# Tuning a minibinder against an Hpt domain-containing protein

The target is an Hpt domain-containing protein from Sulfuriflexus.

Target sequence: METTTPIYDKDLSLQLAGGKPDLAEQMLGMLLRDLPQLCEQANVAAAANDNEALFRSVHKINGSTRYCGVPALGEAADELELEIKAGSTDITAAIQRLNEEAERLIALKKQ

Starting binder: MKIFLSEAERRELKRKRRNLKKILRFFDEAYFGDPDADEDSLREFKRFRRKVLKYLREIAKLL

Structure prediction before any mutation:
């Protein structure tokens, strides 16, 4: 049986929020509100070779995903942040994966 | 009668406190430290922040 990293893990989201469903829901809502702009900032910064702006936007995404029970987006953000820190010269695939997982999360929660 | 916390219950409350403090530390920087944060996002964050502080006070009363 194939397994994949879930887009949203409700039990994990609740656990990370100290067992408080209203807190978990509010954190996810804040992430979903900010995510499109943060991803756009990262895309613009990468195209401009602005590593400081790129790190800031990706770090905010990565940190926010640590508390929201969104493992797929969290893995993409963490991998991209590590490549930025390592000074990787080709982060195109990692940025594309970040954008894809962000779109998947947004689409899932619109339903 | 006084309510007694088991060692497991006490450890769980301390873990929740630690997680909530980490949330505050990160999100305070992400919102209050962001010069470009918009007013609606800051207002929502402040409501969230009050909720986290309330839960931290509740845990402190038990520990």
């Amino acid at each position: 049986m194939e397994t994949t990293t879930p887009i949203y893990d409700k039990d994990l989201s609740l656990q990370l929020a100290g067992g408080k469903p209203d807190l978990a829901e509010q954190m996810l809502g804040m992430l979903l509100r900010d995510l499109p702009q943060l991803c756009e900032q990262a895309n613009v910064a990468a195209a401009a070779n602005d590593n400081e702006a790129l790190f800031r936007s990706v770090h905010k995404i990565n940190g926010s995903t640590r508390y929201c029970g969104v493992p797929a987006l969290g893995e993409a953000a963490d991998e991209l942040e590590l490549e930025i820190k390592a000074g990787s010269t080709d982060i195109t695939a990692a940025i594309q994966r970040l954008n894809e997982e962000a779109e998947r999360l947004i689409a899932l929660k619109k339903q | 009668m006084k309510i007694f916390l088991s060692e497991a219950e006490r450890r769980e409350l301390k873990r929740k406190r630690r997680n909530l403090k980490k949330i505050l530390r990160f999100f305070d920087e992400a919102y209050f430290g962001d010069p470009d944060a918009d007013e609606d996002s800051l207002r929502e964050f402040k409501r969230f922040r009050r909720k986290v502080l309330k839960y931290l006070r509740e845990i402190a009363k038990l520990l």

Every structure and binding outcome here is computed, and none is measured.

## Trial 1

What do L20V and K22R in the binder's first helix, with R47K in its second, do to the starting design?

Prediction: The variant ranks lower, so the start remains the template, the best design so far. Valine gives up leucine's faint contact with target A17 and L23, while R22 only grazes target Y67, against which lysine rests. K47 loses a marginal touch on target Q26. Any of these losses could contribute.

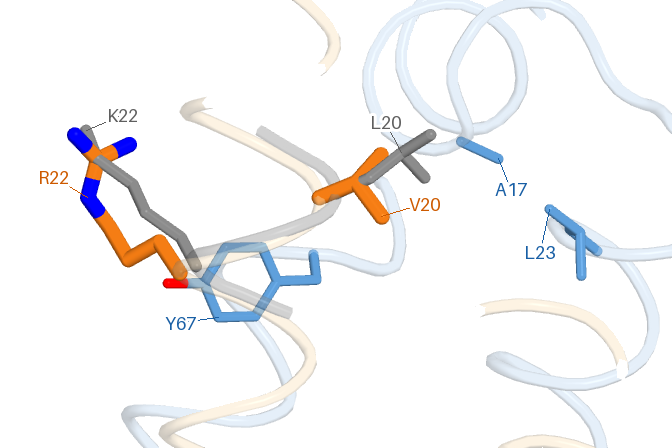
L20V and K22R near target A17, L23 and Y67, with old side chains gray, new ones orange and target residues blue. Only one of the repeated predictions is pictured each time, with dashes for its possible hydrogen bonds; the text goes by what most predictions agree on, which may be fewer bonds.

## Trial 2

How does the first helix take K16A, F26H and A30E?

Prediction: The design ranks higher and becomes the template. A16 still meets target G18. H26 keeps target G63 and Y67 but lets go of K60 and S64, and E30 lies against target K60 without alanine's backbone hydrogen bond. Binder N19 gains a hydrogen bond to the backbone of target Q15, though with mixed gains and losses, no single change earns the credit.

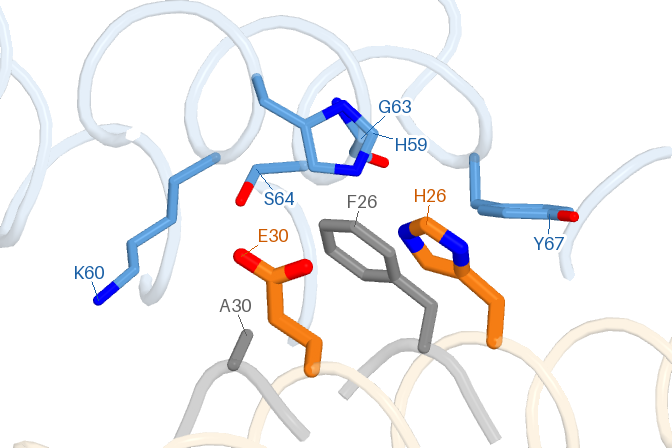
F26H and A30E with target K60, G63, S64 and Y67.

## Trial 3

Suppose the second helix receives K51L and Y55R: what follows?

Prediction: Predicted affinity decreases sharply. Leucine cannot reproduce lysine's salt bridge to target D22 or its hydrogen bond to Q26. R55 reaches the backbone of target G18 but forfeits tyrosine's contact with target L23 and hydrogen bond to D22. Both positions thus abandon target D22 and L23, a plausible cause.

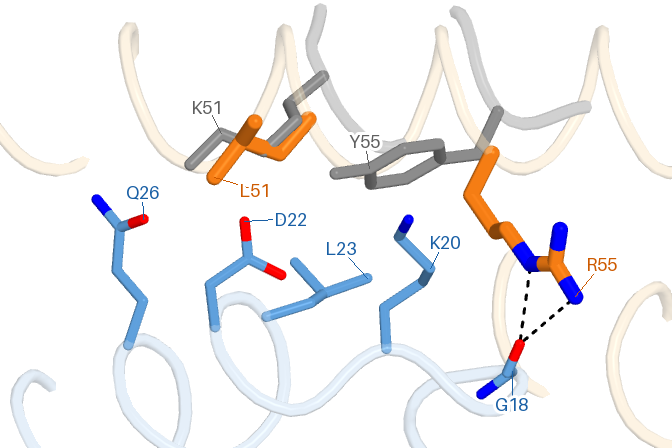
Y55R and K51L with target G18, K20, D22, L23 and Q26.

## Trial 4

What about D28H and E30L in the first helix, plus L42V in the second?

Prediction: The calculation disfavors the set. L30 spreads across target K60, G63 and S64, while binder positions 28 and 42 have no lasting target contact before or after. The contacts do not explain the decline.

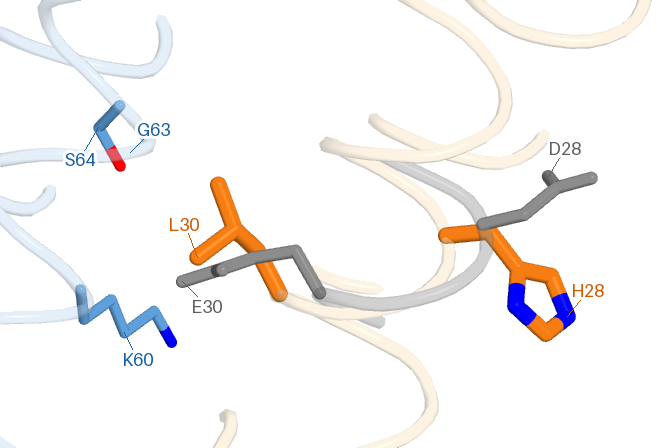
E30L and D28H with target K60, G63 and S64.

## Trial 5

What happens when L20Q and I23N put amides on the first helix?

Prediction: The pair is expected to reduce affinity greatly, and the binder can no longer be placed reliably. In the template, L20 meets target G18, and I23 nestles against target A17 and M27. Polar amides probably suit this largely nonpolar patch poorly, since burying them costs hydrogen bonds to water.

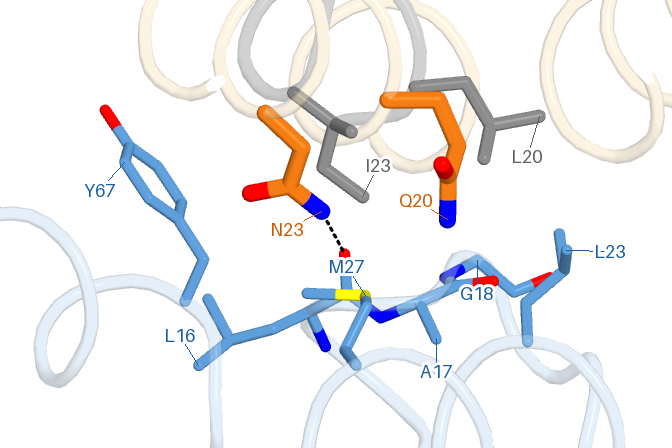
L20Q and I23N with target A17, G18, L23 and M27.

## Trial 6

How does E30L fare alongside D40A in the second helix?

Prediction: Predicted affinity increases, and both changes enter the template. Where glutamate meets only target K60, leucine also covers G63 and S64. A40 brushes target R33, and binder S41 gains a hydrogen bond to target D34. E30L also appears in the lower-ranked trial 4, so its companions evidently matter.

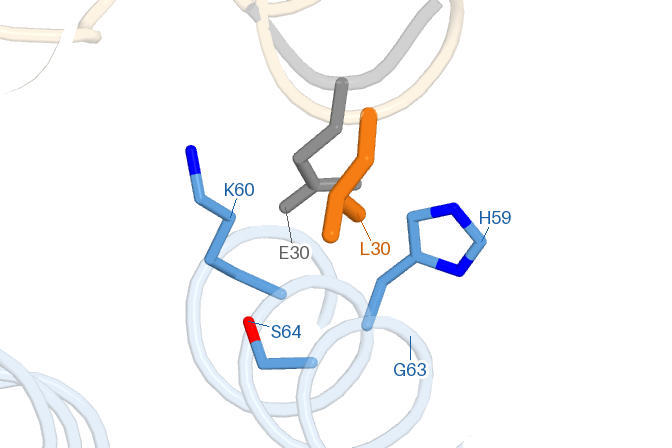
E30L with target H59, K60, G63 and S64.

## Trial 7

What comes of trading two second-helix charges for hydrocarbon, with E44L and R47V?

Prediction: The pair is predicted to be harmless but no better, and the template stays. L44 keeps contact with target M30 while losing the salt bridge to R33, which suggests that bridge is dispensable. Binder position 47 only skims target Q26 either way.

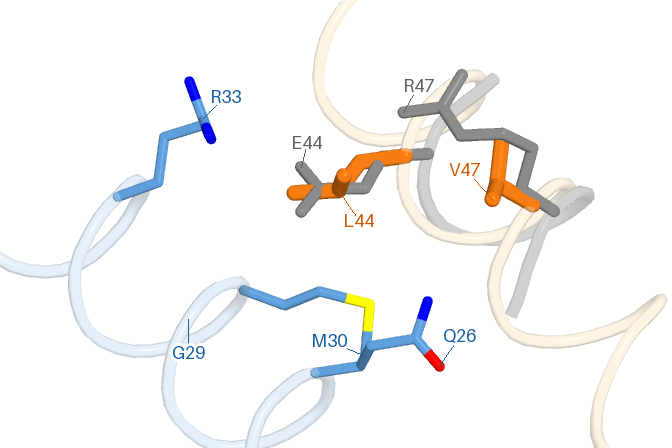
E44L and R47V with target Q26, M30 and R33.

## Trial 8

Where do D36R in the binder's loop and F48W in its second helix leave the design?

Prediction: It ranks far lower. D36R replaces a salt bridge to target R56 with two neighboring positive charges. W48 meets the same target residues as phenylalanine: L23, Q26, M27 and M30. Repulsion, the bulkier ring or both may be responsible.

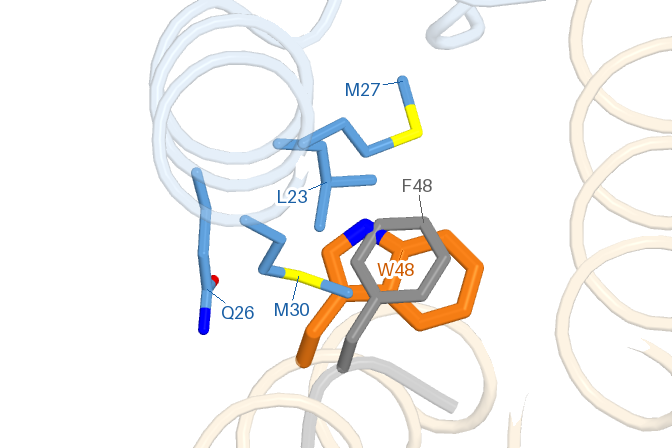
F48W with target L23, Q26, M27 and M30.

## Trial 9

What is the effect of H26L in the first helix with K51D in the second?

Prediction: The calculation favors the pair, giving a new template. L26 loses histidine's hydrogen bond to the backbone of target G63 but still lies against G63, R66 and Y67, a surface that may suit hydrocarbon. D51 keeps a hydrogen bond to target Q26, yet faces target D22 with a like charge in place of a salt bridge. Leucine may outweigh that apparent cost, but neither change is tested alone.

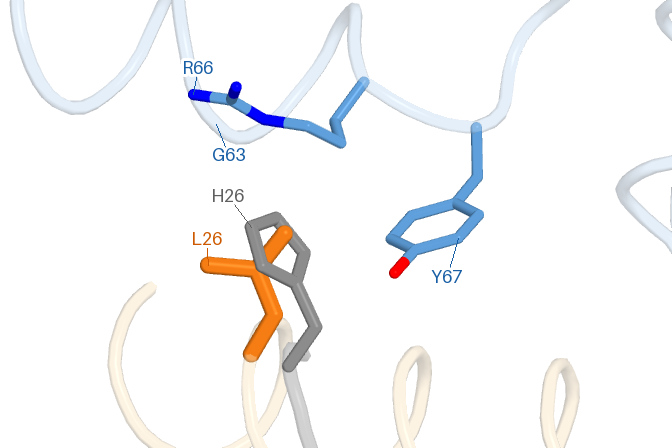
H26L with target G63, R66 and Y67.

## Trial 10

How do the first-helix changes L20V and K22R behave on this template?

Prediction: They are predicted to be very harmful, and no dependable binding arrangement emerges. The template's L20 rests on target L23, whereas its K22 hardly reaches target Y67. Shortening the leucine therefore seems the likelier problem.

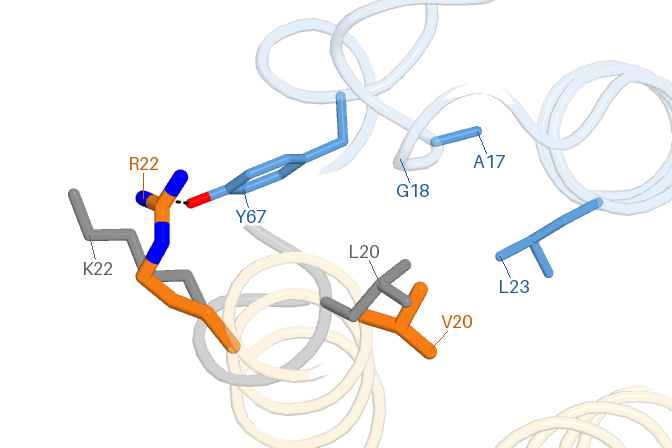
L20V and K22R with target A17, G18, L23 and Y67.

## Trial 11

And if L20V comes with E44D and R47K in the second helix?

Prediction: Predicted affinity decreases steeply. V20 leaves target L23 and only grazes A17, D44 turns from target M30 to a salt bridge with R33, and K47 has no stable partner. The binder shifts, and its Y55 loses the hydrogen bond to target D22.

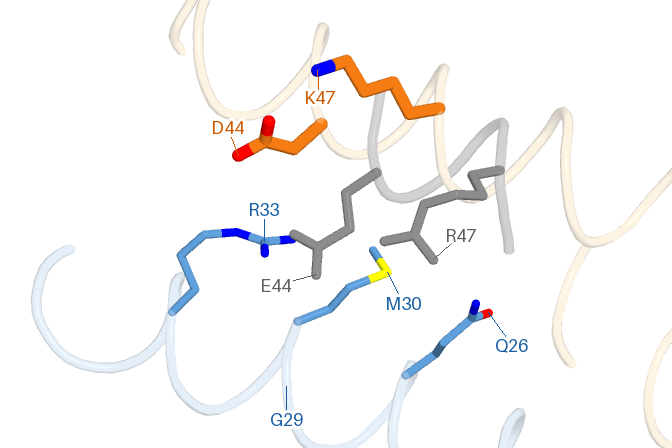
E44D and R47K with target Q26, G29, M30 and R33.

## Trial 12

What do E44D and R47K do by themselves?

Prediction: The ranking is about the same, and the template is kept. D44 holds target M30 and adds a salt bridge to R33, while K47 skims target Q26 as arginine does. This singles out L20V as the damaging change in trial 11. Valine is shorter than leucine and less comfortable in a helix, and either property could matter.

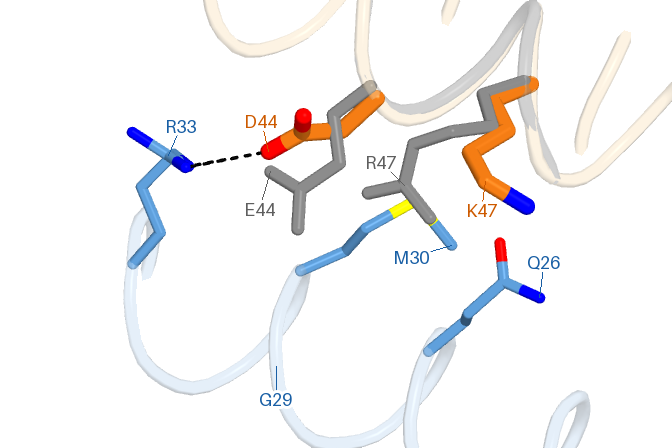
E44D and R47K beside target Q26, M30 and R33.

## Trial 13

How does E29K in the first helix combine with F48M in the second?

Prediction: The combination is strongly disfavored by the calculation. K29 loses a slight contact with target H59. M48 retains target L23, Q26, M27 and M30, but a flexible chain may fill that site less well than a flat ring. Binder D51 also loses its hydrogen bond to target Q26.

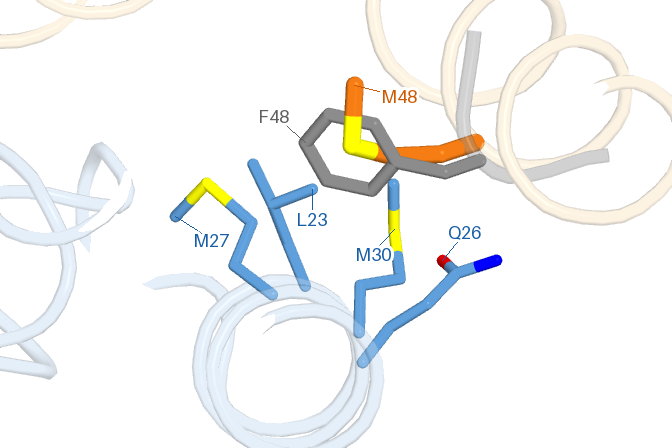
F48M with target L23, Q26, M27 and M30.

## Trial 14

What results from E29R in the first helix together with E44D?

Prediction: The variant ranks lower. D44 again keeps target M30 and pairs with R33, while R29 loses the light touch on target H59. Since E44D is tolerated in trial 12, suspicion falls on the charge reversal at binder position 29, though so faint a contact explains little.

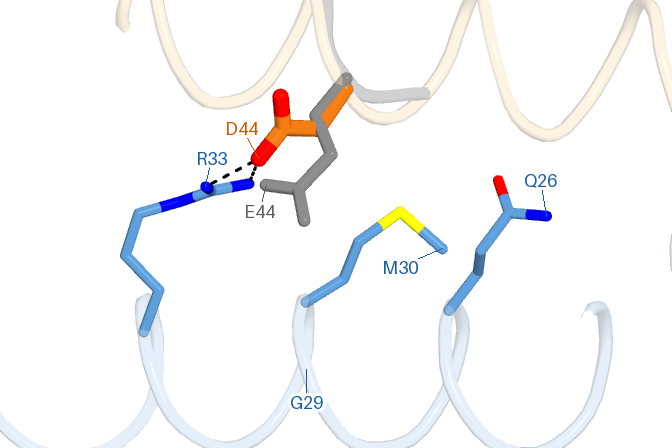
E44D with target Q26, G29, M30 and R33.

## Trial 15

Consider D38S in the loop and F48I in the second helix: how do they fare?

Prediction: A large reduction in affinity is expected. S38 drops a marginal contact with target R33. I48 keeps target Q26, M27 and M30 but no longer reaches L23, suggesting that isoleucine is too short to span the patch.

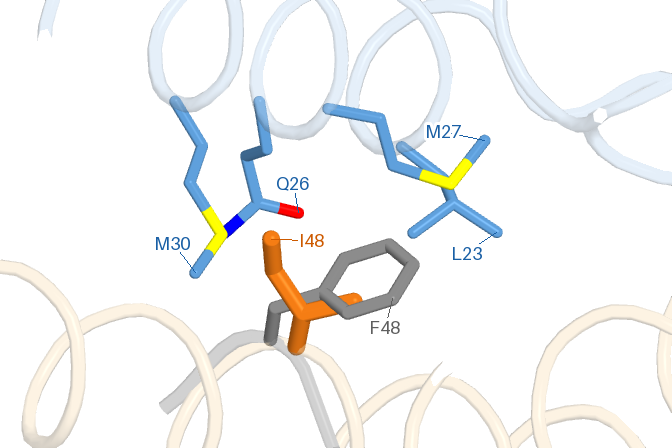
F48I with target L23, Q26, M27 and M30.

## Trial 16

What follows from A16P in the first helix and R47E in the second?

Prediction: The design ranks far below the template. P16 still meets target G18 and E47 still skims target Q26, but binder Y55 moves its hydrogen bond from target D22 to the backbone of G18. Proline may distort the helix, although the charge reversal cannot be excluded.

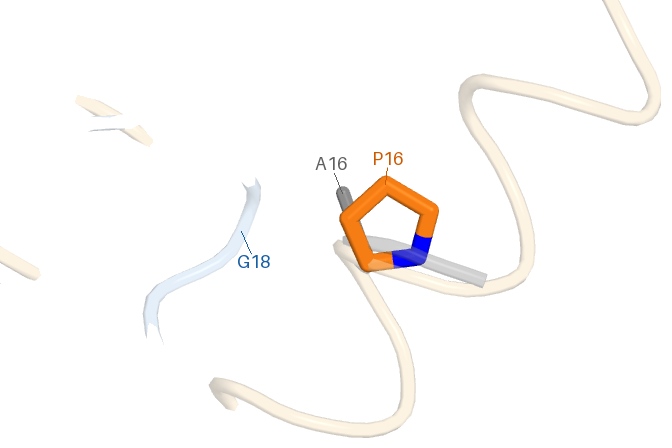
A16P with target G18.

## Trial 17

How does the second helix respond to S41V with F48M?

Prediction: The pair is predicted to be highly harmful. V41 touches target R33 but lacks the hydroxyl with which serine bonds to target R33 and D34. M48 keeps phenylalanine's neighbors, yet binder D51 and Y55 lose their hydrogen bonds to target Q26 and D22, respectively. Either change could contribute.

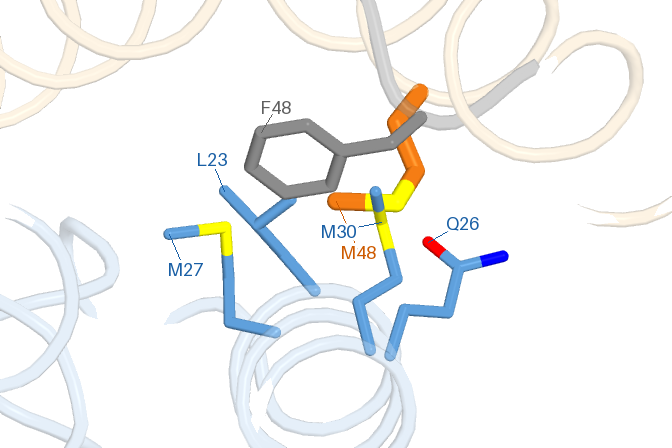
F48M amid target L23, Q26, M27 and M30.

## What this target wants from a binder

The best design comes from trial 9. It carries K16A, F26L, A30L, D40A and K51D, ranks far higher than the start, and has a confidently predicted interface.

Final binder: MKIFLSEAERRELKRARRNLKKILRLFDELYFGDPDADEASLREFKRFRRDVLKYLREIAKLL

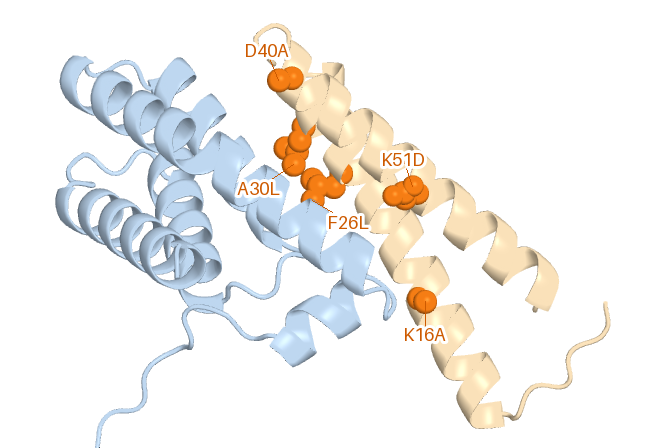
The final complex, with the target pale blue, the binder pale orange and side chains that differ from the start as orange spheres.

The predictions favor a hydrophobic center, with binder L20, I23, F27, F48 and V52 covering target L23, M27 and M30. The clearest preference is for leucine over valine at position 20. Phenylalanine appears best at 48, since every replacement ranks far lower, though each comes with another change. Leucines at binder positions 26 and 30 extend the interface over target K60, G63, R66 and Y67, and a small alanine at 16 suffices beside target G18.

Around that center, the favored design keeps polar partners: binder Y55 bonds to target D22, binder D51 to target Q26, and binder Y31 and S41 to target D34, while binder D34 pairs with target K60. Binder positions 44 and 47 tolerate some variation, and a salt bridge from 44 brings no evident gain.

The calculations disfavor designs that shrink the central side chains or make them polar. With less certainty about the individual causes, they also argue against proline at binder position 16 and positive charges at 29 or 36.